The target was formate dehydrogenase subunit delta from Sporichthya: MNTKPPPRPAVKQAMAIAAQYKDKPGDKAAMMVAAQIRMFWDPHMQKLLRDGIAAGEVDDPVILKAVDLI

The starting antibody Fv, numbered sequentially along its heavy (H:) and light (L:) chains, was: VH: QVQLVQSGAEVKKPGASVKVSCRASGYTIDDAFISWVRQAPGQGLEWMGWIDPEKGLKDYSQKLQGRVTMTTDTSTNTVYMELRTLQSDDTAVYYCARNAPDAGGGFYYTGLDVWGQGTTVTVSS VL: DVVMTQSPLSLPVTLGQPASISCRSSQSVNYGNGKSVLNWFQQGPGQSPRRLIYKGSNRSSGVPDRFSGSGSGTDFTLKISRVEAEDVGVYYCMQMSPSPSTFGGGTKVEIK

Co-folded model of the target and the binder:
């Protein structure tokens, strides 16, 4: 039984970005995820990611840290 | 109307450092990323790194990691690139270039839309 | 790192004739939401590069409409419909990821 809500598309995209940097230290990975989001995501997509986090869809600490850097 | 104006040419000896300035006008540096790109004589373009002045994010090419530092001074609307421990193969023209979002203030960036005039750095003994 | 491969390396052209430059990437340059991160630049002799095309097919302001960009995924093309004398120089494609951005090796366009 899965207690975490299924991820919305913006969360899935953030998870895919974070996977690209899985070989990096967590602080560096978070910076790179934040940079990709700042470069390529419009404000609406960024809001959808924040909404997914608020809904409990994300437990990856890299993504949670990245959102603080956006 | 947006311009990036770089500091003048430099002649350096091996082992020295160089710090190139890139002053922006027509926009505030917090609104865009700045990339640095260099070009050795007769060669192609080589990406050096980028800096995000608003959030302090930065990344450097792996080749230059440990020798390059990029910084900002918002009071003068200027970005700096410092390259240390210079060698002869660092002889190049060094460019700053802006990566700014689309018109209308979005966060979706469009690529290196404005380039500085270049700064020639010559490293010779 | 994404490798960008341009062809040809040297492109002698006749004034008034079309020209075509190819750029291939070692992996897709469509970021996240299907949008391209591919740019094209022209560098005239002794000059800074200037951007011609961004996001694969968008012409920068002031760029003549004889320049067009097309392609997706890993294969991209810059076309000049009728080459003029001012089009000489070296053309570069570039994918713009956060790290690293990578350039093609360049294509030198010259009038034969």
């Amino acid at each position: 039984m899965n207690t975490k809500p299924p991820p919305r598309p913006a969360v899935k995209q953030a998870m895919a970005i974070a996977a690209q940097y899985k070989d990096k230290p967590g602080d560096k990975a978070a910076m790179m995820v934040a940079a990709q989001i700042r470069m390529f995501w419009d404000p609406h997509m960024q809001k959808l990611l924040r909404d997914g986090i608020a809904a409990g869809e994300v437990d990856d600490p890299v993504i949670l840290k990245a959102v603080d850097l956006i | 109307q947006v311009q990036l104006v770089q500091s003048g040419a430099e002649v350096k000896k091996p082992g020295a450092s160089v710090k190139v300035s890139c002053r922006a006008s027509g926009y505030t540096i917090d609104d865009a990323f700045i990339s640095w790109v260099r070009q050795a004589p007769g060669q192609g373009l080589e990406w050096m790194g980028w800096i995000d002045p608003e959030k302090g994010l930065k990344d450097y090419s792996q080749k230059l990691q440990g020798r390059v530092t990029m910084t900002t001074d918002t009071s003068t609307n200027t970005v700096y690139m410092e390259l240390r421990t210079l060698q002869s193969d660092d002889t190049a023209v060094y460019y700053c270039a802006r990566n700014a979002p689309d018109a209308g203030g979005g966060f979706y960036y469009t690529g290196l839309d404005v380039w500085g005039q270049g700064t020639t750095v010559t490293v010779s003994s | 790192d994404v490798v960008m491969t341009q062809s040809p390396l040297s492109l002698p052209v006749t004034l008034g004739q079309p020209a075509s430059i190819s750029c291939r990437s070692s992996q897709s340059v469509n970021y996240g939401n299907g949008k391209s991160v591919l740019n094209w630049f022209q560098q005239g002799p002794g000059q800074s590069p200037r951007r011609l095309i961004y996001k694969g097919s968008n012409r920068s302001s002031g760029v003549p409409d004889r320049f067009s960009g097309s392609g997706s995924g890993t294969d991209f093309t810059l076309k000049i419909s009728r080459v003029e004398a001012e089009d000489v120089g070296v053309y570069y494609c570039m994918q713009m990821s956060p790290s690293p951005s990578t350039f093609g090796g360049g294509t030198k366009v010259e009038i034969k």

All structures and binding changes were computational predictions, not laboratory measurements.

The predicted effect of H:F33S, L:G32Y and L:N33W on binding was negative. The new CDR-L1 aromatics both reached the target's Gln13 and Trp41, but H:Ser33 only grazed the target's Met39, against which the phenylalanine had rested. That loss, with reduced packing on target Gln36, may have outweighed the gains.

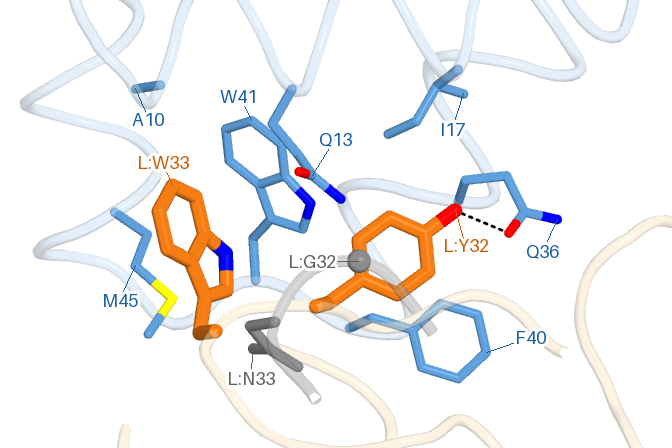
L:G32Y and L:N33W near target Gln13, Ile17, Phe40 and Trp41, with old side chains gray, new ones orange and target residues blue. In every panel, a dashed line is a polar contact in that particular model; the text goes by what most predictions agree on, which may be fewer bonds.

H:D59Y with L:V37Y gave a far looser predicted binder than the baseline. H:Asp59 had formed a salt bridge with target Lys28 and touched Met32, while L:Val37 had met Phe40. Lost charge or added bulk could have mattered, but the variant could not be placed reliably.

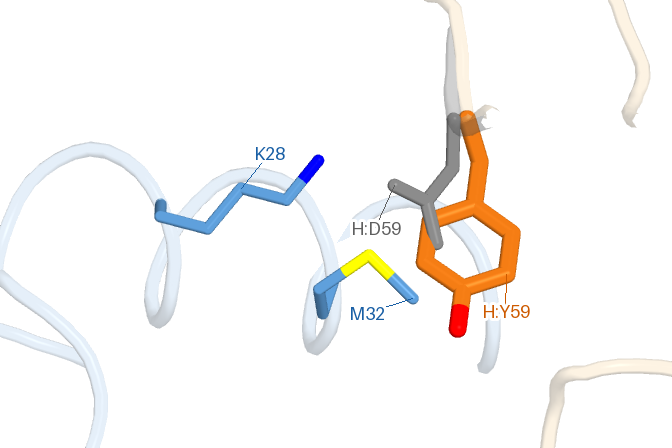
H:D59Y laid onto the earlier design's pose, beside target Lys28 and Met32.

For H:I34V, H:L57F and H:F107Y, expected binding was stronger, and this variant became the baseline. H:Phe57 kept the leucine's contacts with target Met31 and Ala35 and reached Leu69, plausibly because a broad ring suited this nonpolar patch. H:Tyr107 settled against Met45, where the phenylalanine had only brushed Met39 and Phe40. Position H:34 had no consistent target contact before or after.

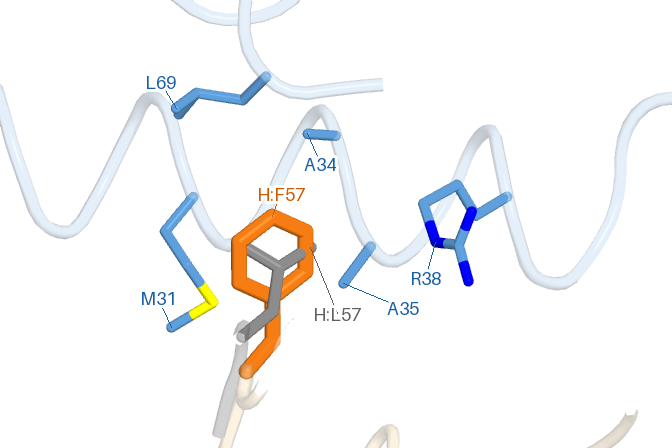
H:L57F among target Met31, Ala34, Ala35, Arg38 and Leu69.

The modelled effect of L:G32L and L:K35F was positive, and both were carried forward. L:Gly32 had offered a backbone hydrogen bond to target Gln13, whereas leucine lay against Gln13 and Ile17. This hydrophobic cover may have offset the CDR-L3 hydrogen bonds lost to Gln36 and Tyr21. Neither residue at L:35 engaged the target steadily.

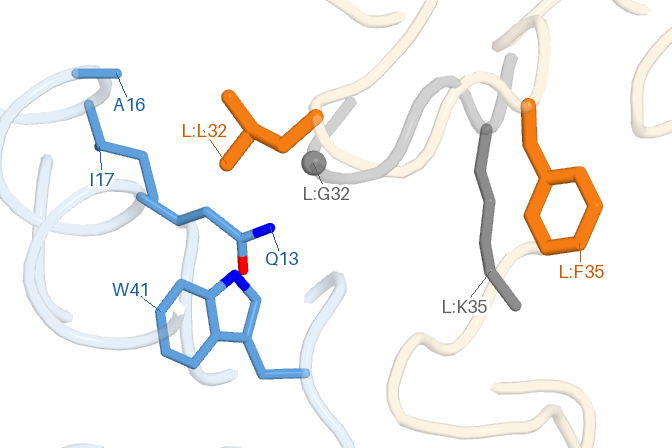
L:G32L and L:K35F, with target Gln13, Ala16, Ile17 and Trp41.

Combining H:F57V and H:G106N produced a much looser binder in the prediction. Valine seemed too short for the patch between target Met31 and Leu69. H:Asn106 lost the hydrogen bonds from the glycine backbone to target Asp42, perhaps because the loop needed glycine's flexibility. The salt bridge from H:Glu54 to Arg38 also disappeared.

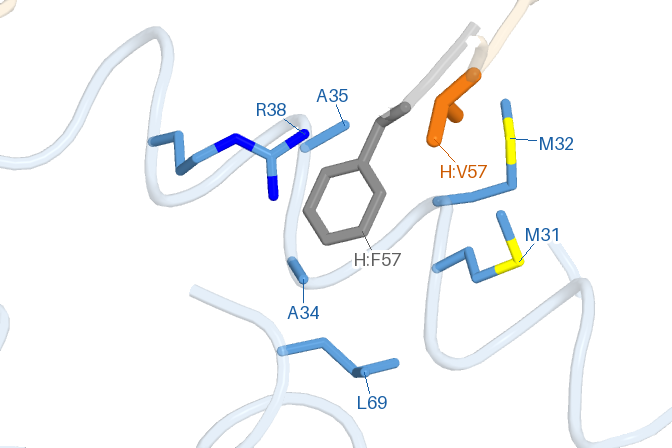
H:F57V beside target Met31, Ala35, Arg38 and Leu69.

With H:F57H and L:Y31F, binding was expected to be far weaker than the baseline's. The smaller, more polar histidine retained only target Met31 from the phenylalanine's patch. L:Phe31 still met Phe40 but, lacking the tyrosine hydroxyl, made no hydrogen bonds to Gln36 or Trp41.

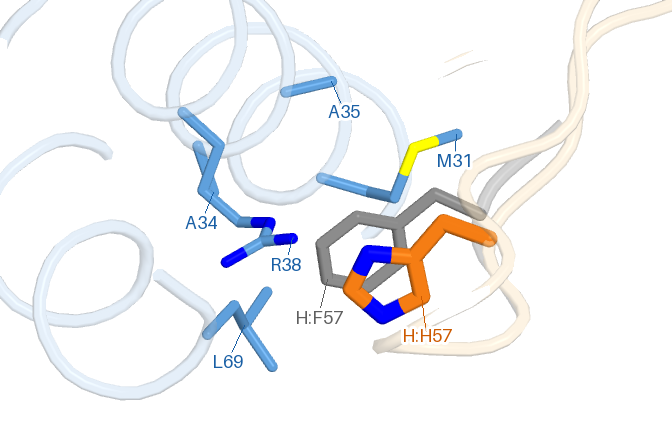
H:F57H with target Met31, Ala34, Ala35 and Leu69.

The computed effect of H:D59G and L:M96F was strongly negative. Glycine gave up the aspartate's salt bridge to target Lys28 and its contact with Met32. L:Phe96 pressed on Phe40 more than methionine had, evidently without compensating.

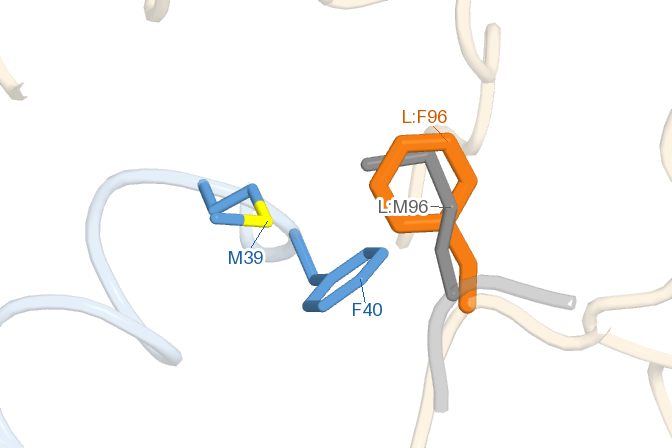
L:M96F next to target Met39 and Phe40.

H:F33I, H:K55Y and H:G106M together yielded a far looser predicted binder. In the baseline, H:Phe33 had covered target Ala35, Arg38 and Met39, H:Lys55 had hydrogen-bonded to the Ile70 backbone, and H:Gly106 had bonded to Asp42. Replacing the lysine removed a positive charge near Arg38, but without a dependable model of the complex, the individual effects remained unclear.

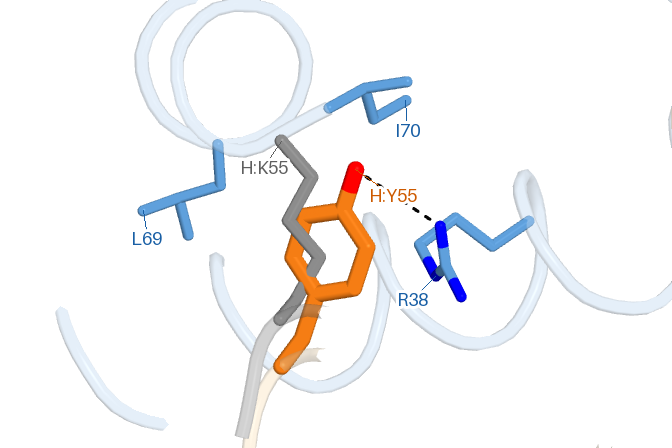
H:K55Y near target Arg38, Leu69 and Ile70.

For the H:D59T and H:Y108P variant, expected binding was much weaker. Threonine lost the ion pair with target Lys28 and only skimmed Met32. H:Tyr108 had lain along Phe40, Trp41 and Asp42, sharing a backbone hydrogen bond with Phe40. Proline, which has no amide hydrogen and constrains the backbone, kept only the packing on Phe40.

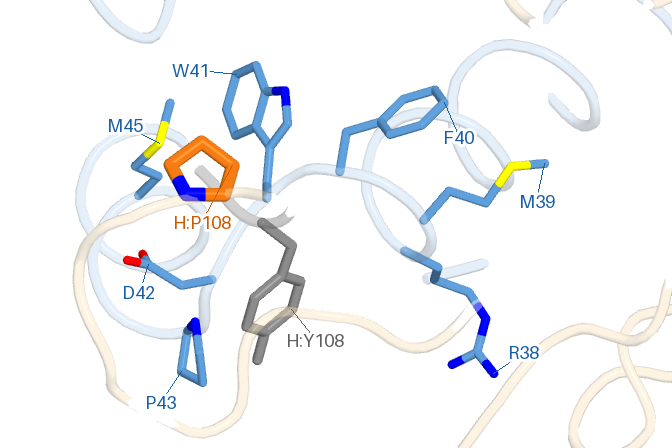
H:Y108P beside target Phe40, Trp41 and Asp42.

The predicted effect of H:W50I, H:F57H and L:Y31W was sharply negative. H:Trp50 and H:Phe57 had covered the target helix around Ala35, and L:Tyr31 had hydrogen-bonded to Gln36 and Trp41. Shrinking the heavy-chain rings while enlarging the light-chain one may have spoiled the fit, though no trustworthy binding arrangement emerged.

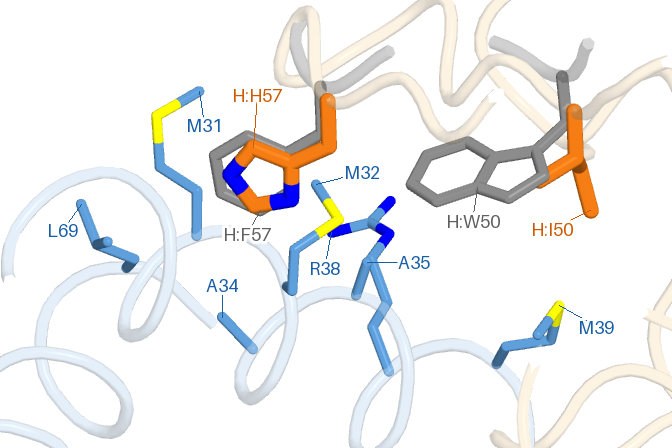
H:F57H and H:W50I near target Met31, Met32, Ala35 and Met39.

The variant carrying H:F33V, H:D59G and H:G104E was modelled as a much looser binder, and its position on the target was uncertain. It removed the ring over target Met39 and the charge facing Lys28. It also put a glutamate where glycine had grazed Asp42, possibly adding repulsion.

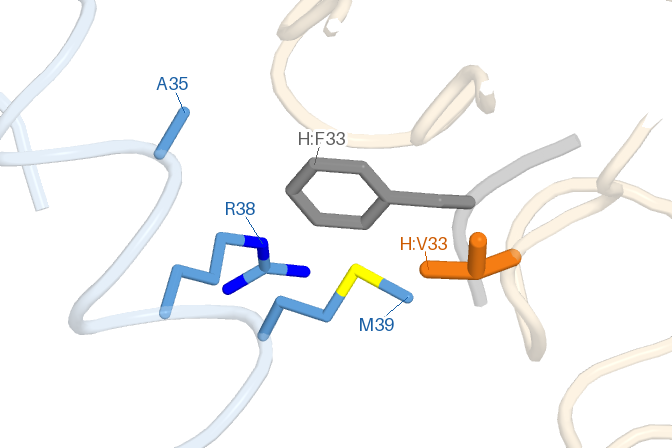
H:F33V with target Ala35, Arg38 and Met39.

For H:K58T with H:P101R, binding was expected to be stronger, and the pair joined the baseline. H:Lys58 had only skirted target Lys28 and Met31, whereas H:Thr58 made a backbone hydrogen bond to Lys28, perhaps helped by the removal of a like charge. H:Arg101 bonded to the Arg38 backbone, where proline had made no steady contact. H:Thr110 also came to rest on Met39 and Phe40.

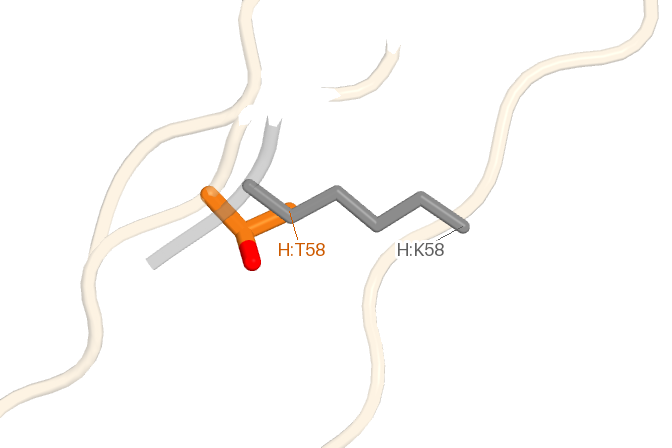
H:K58T, with no target residue close enough to be drawn.

The computed effect of H:F57I and H:N99L was strongly negative. H:Leu99 made firmer contact with target Met39 than asparagine had, but H:Ile57 lost Ala35 and Leu69 and scarcely reached Met31. The H:Thr58 bond to Lys28 and the H:Glu54 salt bridge to Arg38 also went, suggesting that the ring had helped seat CDR-H2.

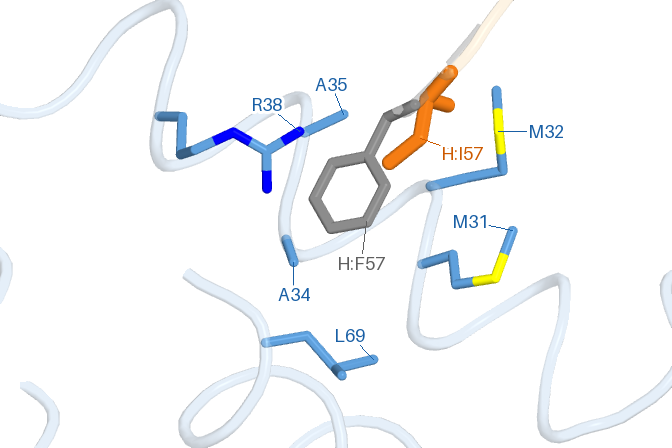
H:F57I near target Met31, Ala35, Arg38 and Leu69.

H:D52N, H:Y108I and H:T110M gave a far looser predicted binder than the baseline. Neutral H:Asn52 could not maintain the salt bridge to target Arg38. H:Ile108 lost the tyrosine's Trp41 contact and backbone bond to Phe40, while H:Met110 left Met39 and Phe40. The H:Gly106 bonds to Asp42 vanished too, consistent with a disturbed CDR-H3.

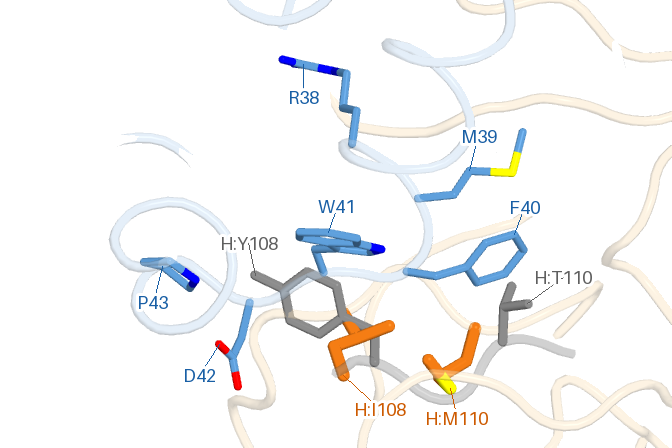
H:Y108I and H:T110M along target Met39, Phe40, Trp41 and Asp42.

With the reversions H:F57L and H:R101P, expected binding was far weaker. Leucine touched target Met31 and Met32 but not Ala35 or Leu69, and proline lost the hydrogen bond to the Arg38 backbone. The antibody shifted on the target, supporting a role for one or both of the replaced residues in holding it in place.

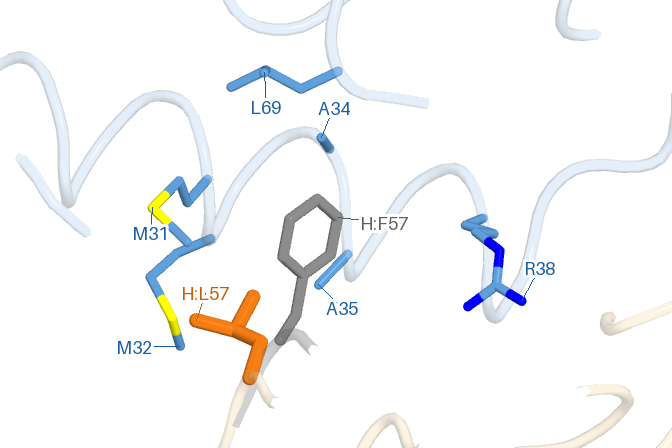
H:F57L among target Met31, Met32, Ala35 and Leu69.

The best design carried H:I34V, H:L57F, H:K58T, H:P101R, H:F107Y, L:G32L and L:K35F. It was predicted to bind far better than the starting antibody, with a confidently modelled interface: VH: QVQLVQSGAEVKKPGASVKVSCRASGYTIDDAFVSWVRQAPGQGLEWMGWIDPEKGFTDYSQKLQGRVTMTTDTSTNTVYMELRTLQSDDTAVYYCARNARDAGGGYYYTGLDVWGQGTTVTVSS VL: DVVMTQSPLSLPVTLGQPASISCRSSQSVNYLNGFSVLNWFQQGPGQSPRRLIYKGSNRSSGVPDRFSGSGSGTDFTLKISRVEAEDVGVYYCMQMSPSPSTFGGGTKVEIK

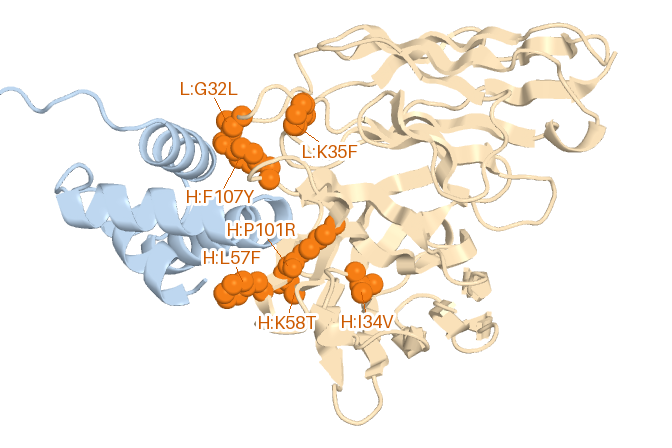
The final complex, with the target pale blue, the binder pale orange and side chains that differ from the start as orange spheres.

Since mutations always came in groups, the preference at each position was an inference. The predictions favored large aromatics over the target helix from Met31 to Met39, supplied by H:Phe33, H:Trp50 and H:Phe57, the last also reaching Leu69. Target Arg38 was served by acidic partners at H:52 and H:54 and a hydrogen bond from H:Arg101 to its backbone. Near Lys28, the predictions favored H:Thr58 and H:Asp59, although the final model showed the aspartate only touching Met32.

Around target Phe40, Trp41 and Asp42, they favored glycine at H:106 and tyrosine at H:108 for backbone pairing, with H:Tyr107 and H:Thr110 packed alongside. On the light chain, they favored a hydroxyl-bearing ring at L:31 for Gln36 and Trp41, and leucine at L:32 against Gln13 and Ile17. The changes to avoid were smaller or more polar side chains at the heavy-chain aromatic positions, removal of the CDR-H2 aspartates, and substitutions that broke CDR-H3's backbone hydrogen bonds. Extra hydrophobic contact elsewhere did not make up for such losses in the predictions.